Client: The target is a bacterial short-chain dehydrogenase/reductase (SDR), with this sequence: MASADDVDGMIQRAVDVFGGIDILVNNAGIMDGMKAAHEVTDELWERVFAVNVTGPMRALRRALPLMMDKGRGAIVNIASVGGLFGSRAGAAYTASKHAVVGLTKNVAYQYARFGIRCNAIAPGGVETNIMGSSPNVDPSSIGVQAAMAGMGINPRTGKPEEIANVALFLASDEASFVNGAVVIADAGWTAY

The starting minibinder is: MKKVKFKSSNPFSAEFLSALIKAFHRSPNAPAVFIDNNGNHYIMSKDDDSVLRLTDEEAREYRKKLKAVVVSTDFDGVEEEE

The predicted pose of the binder on its target:
Amino acid sequence: MASADDVDGMIQRAVDVFGGIDILVNNAGIMDGMKAAHEVTDELWERVFAVNVTGPMRALRRALPLMMDKGRGAIVNIASVGGLFGSRAGAAYTASKHAVVGLTKNVAYQYARFGIRCNAIAPGGVETNIMGSSPNVDPSSIGVQAAMAGMGINPRTGKPEEIANVALFLASDEASFVNGAVVIADAGWTAY
Amino acid sequence: MKKVKFKSSNPFSAEFLSALIKAFHRSPNAPAVFIDNNGNHYIMSKDDDSVLRLTDEEAREYRKKLKAVVVSTDFDGVEEEE
């Protein structure tokens, strides 16, 4: 879990060495073991939100004033298709990624006048399987079964570089008119 | 500068960071220095596909020449290559 001090220290290092920050990429994410809502403990809920939401929020809080002072900045938040749709992960993860989408749109709108862009990527399944950061998965649970029901229509999993290429575009000046977007990167899995 | 590899119990974090550094390196319009949660600075080697960790003094020499990209992610750290 990223503490406020760790995030502040990271961004302060960019100020101390480079005189500011040009691009922020928020890529924090832990899975919730596909827990259905009735299976989510308070501890799991709080941990998922601390990493997936509070961490990125703290980075935004520290970076935005610096970007405002420069009159320029680009932010890319790694959300998930679970930040747009209801059953690609468990309840806590899904809620947390919807929160990241909300933050993305709010920051994009409120900070556009300062030359700041803020966009999200919503990846589908990526080969390095984010589930590896989760507790043991019970294949008989209704959360797991619900998540697996959609796998039959998934065209393929992606690679980390396929997400990195989208992040590069969104962070670059070639995306100068793109702000508040959530770019789905899932090979069409959720397009129906 | 020392060649490094990212270590992770969360392999997406390490692989995404490596992929992001490569993507920026391949772009002619986005030369960048990357800063991780531990305050370490990285660039891609011009000679091969390795990632180089910079000292603070080396990183300061890139000031105003490269974009500063802060990546908030979790990974276990780096190993220097032998």

Consultant: All the structures and outcomes here are predicted by computation, with no experimental test behind them.

Client: The first variant is S72L. The binder's Ser72 sits on a strand, making backbone hydrogen bonds with target Val25 and Asn27 and touching Asn26.

Consultant: It ranks about level with the starting design, which remains the parent. Leu72 only grazes target Met10 and Val25, and the backbone bonds go, so the larger side chain seems not to settle in.

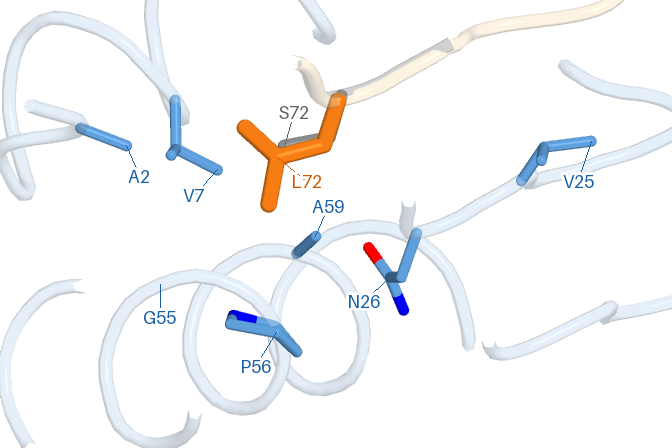
S72L is shown near target Val25 and Asn26, with the old side chain gray, the new one orange and target residues blue. The close-ups each come from a single predicted structure, whose polar contacts are dashed; the discussion ignores those that don't recur across predictions.

Client: What about A30I? This binder loop alanine hardly reaches target Leu168.

Consultant: The ranking is essentially unchanged, and the parent stays. Ile30 meets target Ser172, probably too peripheral a contact to matter.

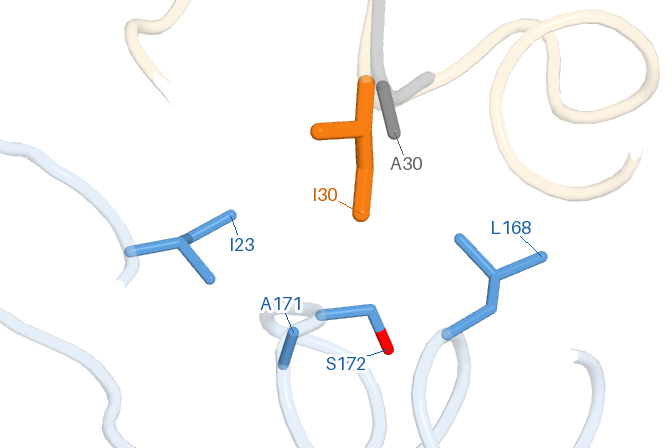
A30I is shown with target Leu168, Ala171 and Ser172.

Client: E15K reverses a charge on the binder's first helix, where Glu15 lies against target Thr128 and Pro160.

Consultant: It is neither a better nor a poorer predicted binder, so it is not kept. Lys15 retains only Pro160. Neither residue forms a salt bridge with the target, which may explain the tolerance.

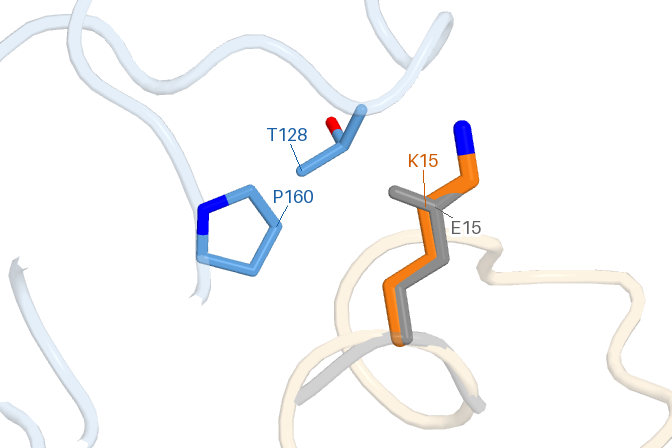
E15K is shown beside target Thr128 and Pro160.

Client: And D56E? Asp56, on the binder's second helix, forms a salt bridge with target Arg13.

Consultant: This ranks much like the parent, which stands. The longer Glu56 gives up the bridge and rests on target Val17, suggesting that the charge pair is replaceable.

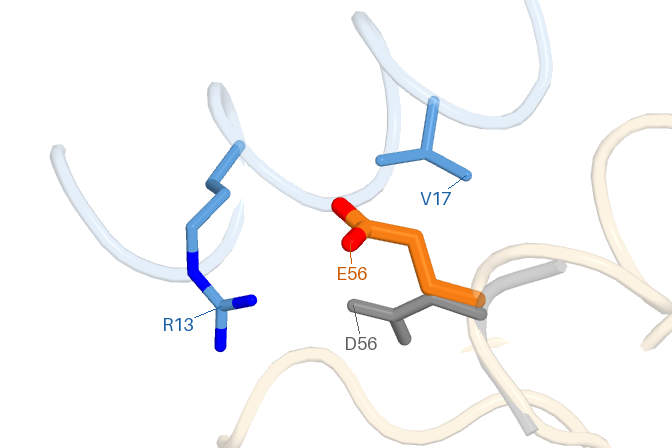
D56E is shown with target Arg13 and Val17.

Client: Next come F12Y, N37F, A59Y and V71G together. Binder Phe12 contacts target Val126 and Pro160, Asn37 contacts Met10, Ala59 skims Val17 and Phe18, and Val71 rests on Val25.

Consultant: This is a far poorer predicted binder and is dropped. No reliable pose emerges, so contacts cannot explain it. Glycine may destabilize the pairing strand, or the added aromatic bulk may not fit.

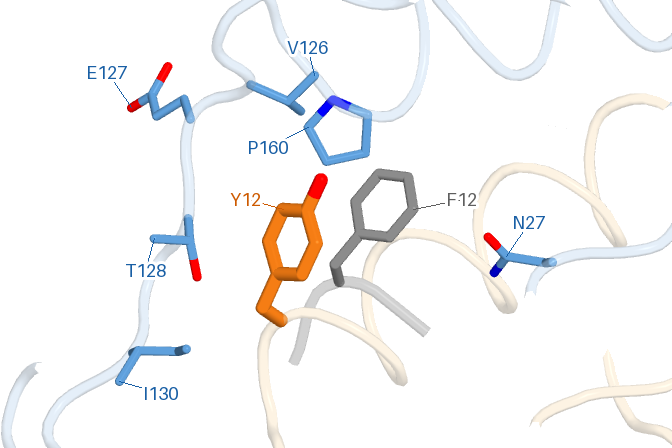
F12Y is shown with target Val126, Thr128 and Pro160.

Client: How about A23L, F24Y, V69E and D74I? Binder Ala23 and Phe24 both touch target Leu168, Phe24 and Val69 touch Ile23, and Asp74 barely reaches Val51.

Consultant: The variant ranks lower and is set aside. Leu23 moves to target Ala164 and Asn165, Tyr24 keeps the old contacts, and Glu69 forms a salt bridge with target Arg72. Ile74 takes up backbone bonds to target Val25 and Asn27, while the binder's first helix loses some packing. Polar groups beside the hydrophobic Ile23 may be costly, but no substitution is isolated.

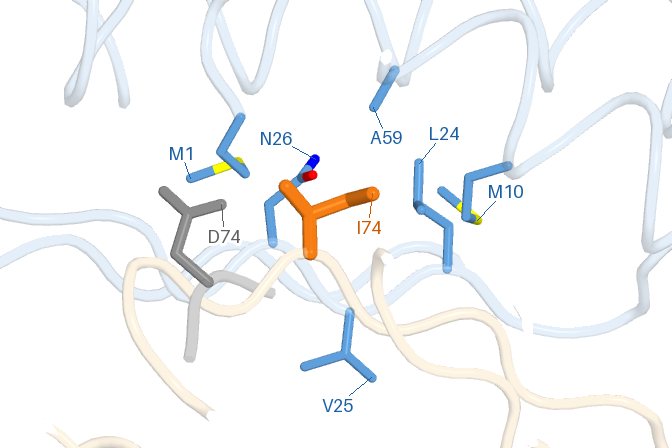
D74I is shown near target Met1, Met10 and Val25, with the old binder laid onto the new pose.

Client: Take F12L, E15F, R63Q and K67E. Binder Phe12 and Glu15 cover target Val126, Thr128 and Pro160. Arg63 lies on target Phe18, and Lys67 touches Asp22 near the target's like-charged Arg72.

Consultant: It ranks far below the parent and is discarded. Leu12 touches only target Thr128, Phe15 meets Asn129 and Pro160, and Gln63 hydrogen-bonds to the Phe18 backbone. Glu67 has no stable contact, and binder Ala68 loses its bonds to target Asp22. Repulsion from Asp22 could be fraying the strand, though the smaller residue at 12 may also contribute.

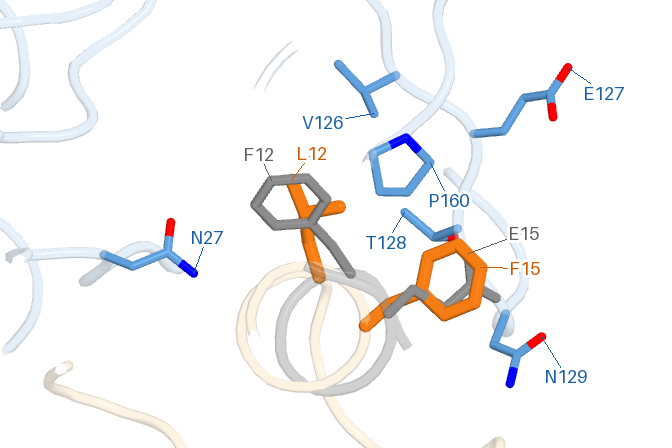
E15F and F12L are shown with target Val126, Thr128, Asn129 and Pro160.

Client: What of E15A, V33S, A59V and A68L? Binder Glu15 touches target Thr128 and Pro160. Val33 and Ala68 contact target Phe18, Ala68 also bonds to the Asp22 and Ile23 backbone, and Ala59 brushes Val17 and Phe18.

Consultant: A poorer predicted binder results, so the parent stays. Ala15 keeps Pro160, Val59 packs against Val17 and Phe18, and Leu68 adds target Ala14. However, Ser33 scarcely reaches Phe18, and binder Ile35 loses it. Thinner hydrophobic cover on that ring is one possible cause.

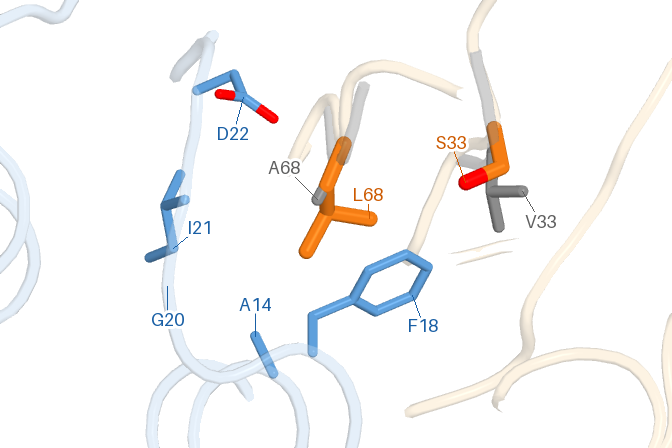
A68L and V33S are shown around target Ala14, Phe18 and Asp22.

Client: Now S27N, H41F, R63K and A68F. Binder Ser27 touches target Leu168, while His41, Arg63 and Ala68 all contact target Phe18.

Consultant: This combination ranks lower and is not kept. Asn27 nearly loses Leu168, and Phe41 spreads across target Arg13, Val17 and Phe18. Lys63 and Phe68 stay on Phe18, but binder Ile35 leaves it. Crowding is conceivable, although the contacts single out no cause.

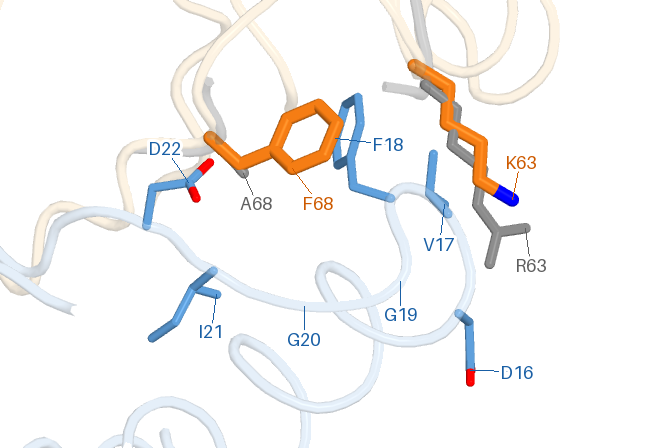
A68F and R63K are shown near target Val17, Phe18 and Asp22.

Client: What does A23I do alone? Ala23, on the binder's first helix, rests against target Leu168.

Consultant: The rank hardly moves, and the parent is retained. Ile23 adds target Ala164 and Asn165, so there is apparently room here, but little reward for filling it.

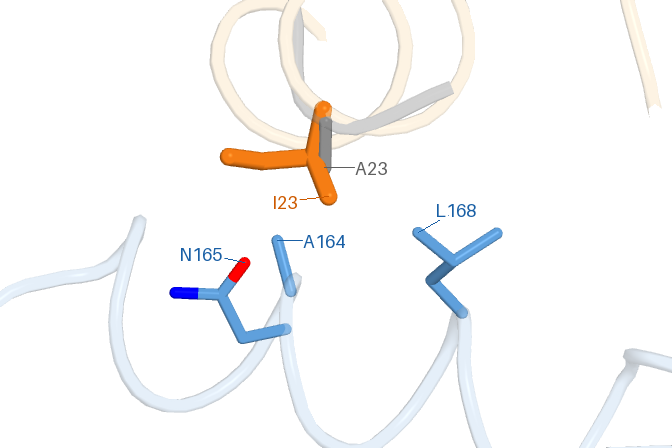
A23I is shown against target Ala164, Asn165 and Leu168.

Client: Consider E15D, H41F, S72L and D74N. Binder Glu15 touches target Thr128 and Pro160, His41 touches Phe18, Ser72 pairs with Val25 and Asn27, and Asp74 grazes Val51.

Consultant: This is a better predicted binder and becomes the parent, with all four carried forward. Asp15 keeps Pro160, Phe41 covers target Arg13, Val17 and Phe18, and Asn74 hydrogen-bonds to the target's Gly29 backbone. Leu72 now keeps the strand pairing while contacting target Met10, Asn26, Ala28, Gly55 and Pro56. Broader hydrophobic packing plausibly helps, but S72L alone made no difference, so any benefit from it probably depends on the accompanying substitutions.

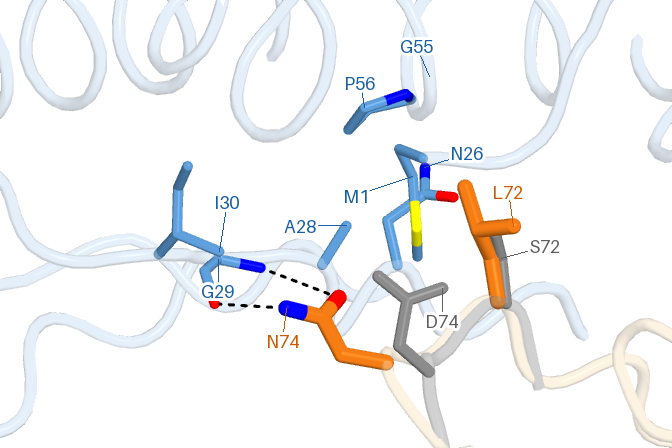
S72L and D74N are shown with target Asn26, Ala28, Gly29 and Pro56.

Client: On that parent, what about F16H, F41R, R63I and A68N? Binder Phe16 nestles among target Val25, Asn27, Ile78, Ile163 and Ala164. Phe41, Arg63 and Ala68 surround target Phe18, with Ala68 also making backbone bonds.

Consultant: The variant ranks lower and is dropped. The pose shifts, and His16 leaves the pocket for target Ala28 and Val126. Arg41 and Ile63 still touch Phe18, but Asn68 loses the backbone bonds and contacts only target Ile23. Polar replacements probably suit these hydrophobic sites badly, though their effects cannot be separated.

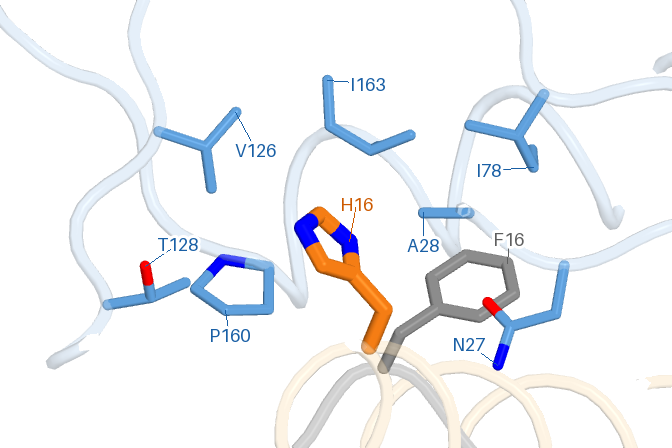
F16H is shown with target Ala28, Ile78, Val126 and Ile163.

Client: And F16Y alone? It adds a hydroxyl to the binder ring lying among target Val25, Ile78, Ile163 and Ala164.

Consultant: That gives a much poorer predicted binder, so Phe16 stays. The pose changes, with Tyr16 against target Ala28, Val126, Pro160 and Ile163, and binder Phe12 loses Val126 and Pro160. The pocket likely has neither space nor a partner for the hydroxyl. Histidine also left it, consistent with a preference for a nonpolar ring.

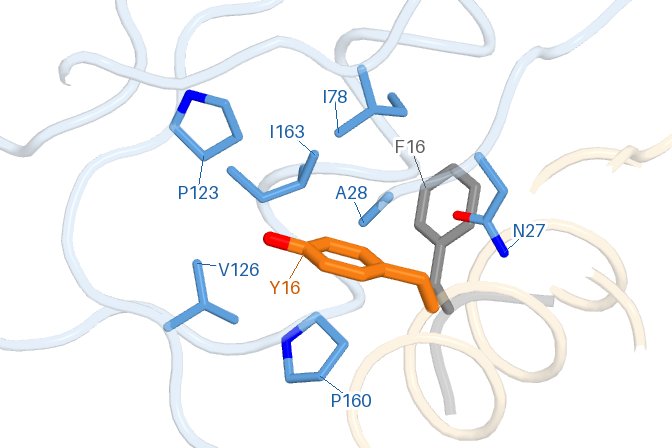
F16Y is shown with target Ala28, Ile78, Val126 and Ile163.

Client: What happens with D36I? Asp36, on the binder's second strand, only brushes target Met10.

Consultant: It ranks higher and becomes the parent. Ile36 still barely reaches Met10, so direct contact does not explain the gain. Elsewhere, binder Phe12 picks up target Ile163 and Phe16 picks up Ala167. Isoleucine favors strands and may steady the binder's fold.

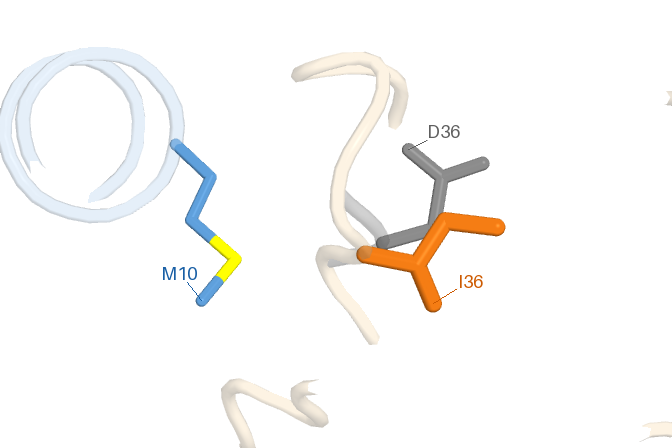
D36I is shown near target Met10.

Client: F41H restores the binder's original histidine, where Phe41 covers target Arg13, Val17 and Phe18.

Consultant: The reversal ranks lower, so Phe41 stays. His41 hydrogen-bonds to Arg13 and still touches Val17 and Phe18, but binder Phe12 loses target Ile163. This isolates position 41 and suggests that a nonpolar ring is worth more here than the hydrogen bond.

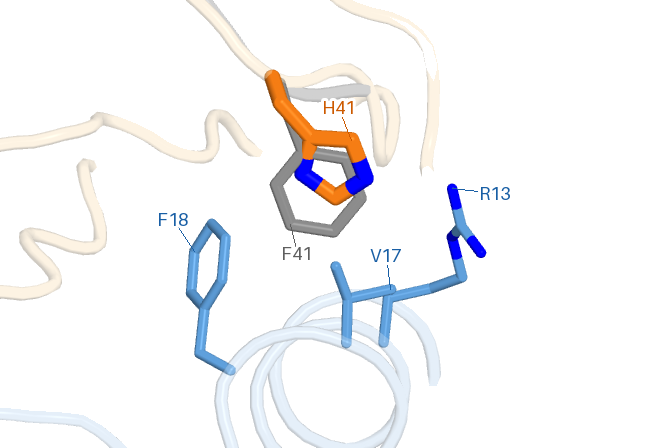
F41H is shown with target Arg13, Val17 and Phe18.

Client: Which design is best overall?

Consultant: The one carrying E15D, D36I, H41F, S72L and D74N, a better predicted binder than the start, with a confidently modelled interface: MKKVKFKSSNPFSADFLSALIKAFHRSPNAPAVFIINNGNFYIMSKDDDSVLRLTDEEAREYRKKLKAVVVLTNFDGVEEEE

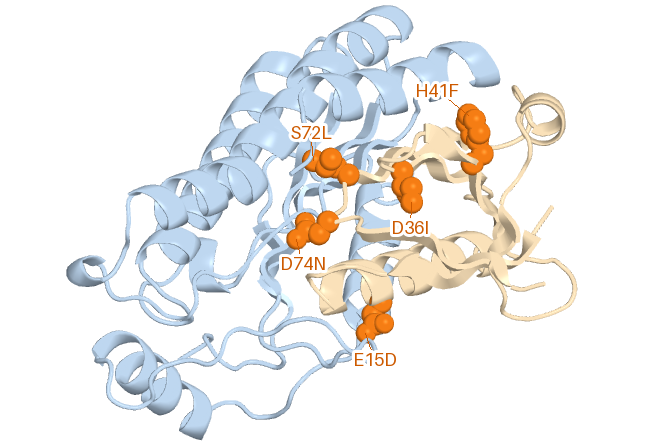
The final complex is shown with the target pale blue, the binder pale orange and the side chains that differ from the start as orange spheres.

Client: What does this target want from a binder?

Consultant: The predictions favor hydrophobic packing on both sides of a paired strand. Binder residues 68, 70 and 72 make backbone bonds along the target from Asp22 to Ala28, with valines at 69 to 71 and leucine at 72 supplying nonpolar contacts. On one side, Phe16 fills the pocket around target Val25, Ile78 and Ile163, supported by Phe12, Leu20 and Phe24. On the other, Phe41, Val33 and the small Ala68 cover target Phe18. Isoleucine is favored at binder position 36, probably indirectly, while 15, 23, 30 and 56 tolerate the single substitutions tried.

The clearest things to avoid are tyrosine at 16 and histidine at 41. Replacing Phe12 or Ala68, or putting acidic residues or glycine into the pairing strand, also looks unfavorable in the predictions, though that evidence comes only from combined substitutions.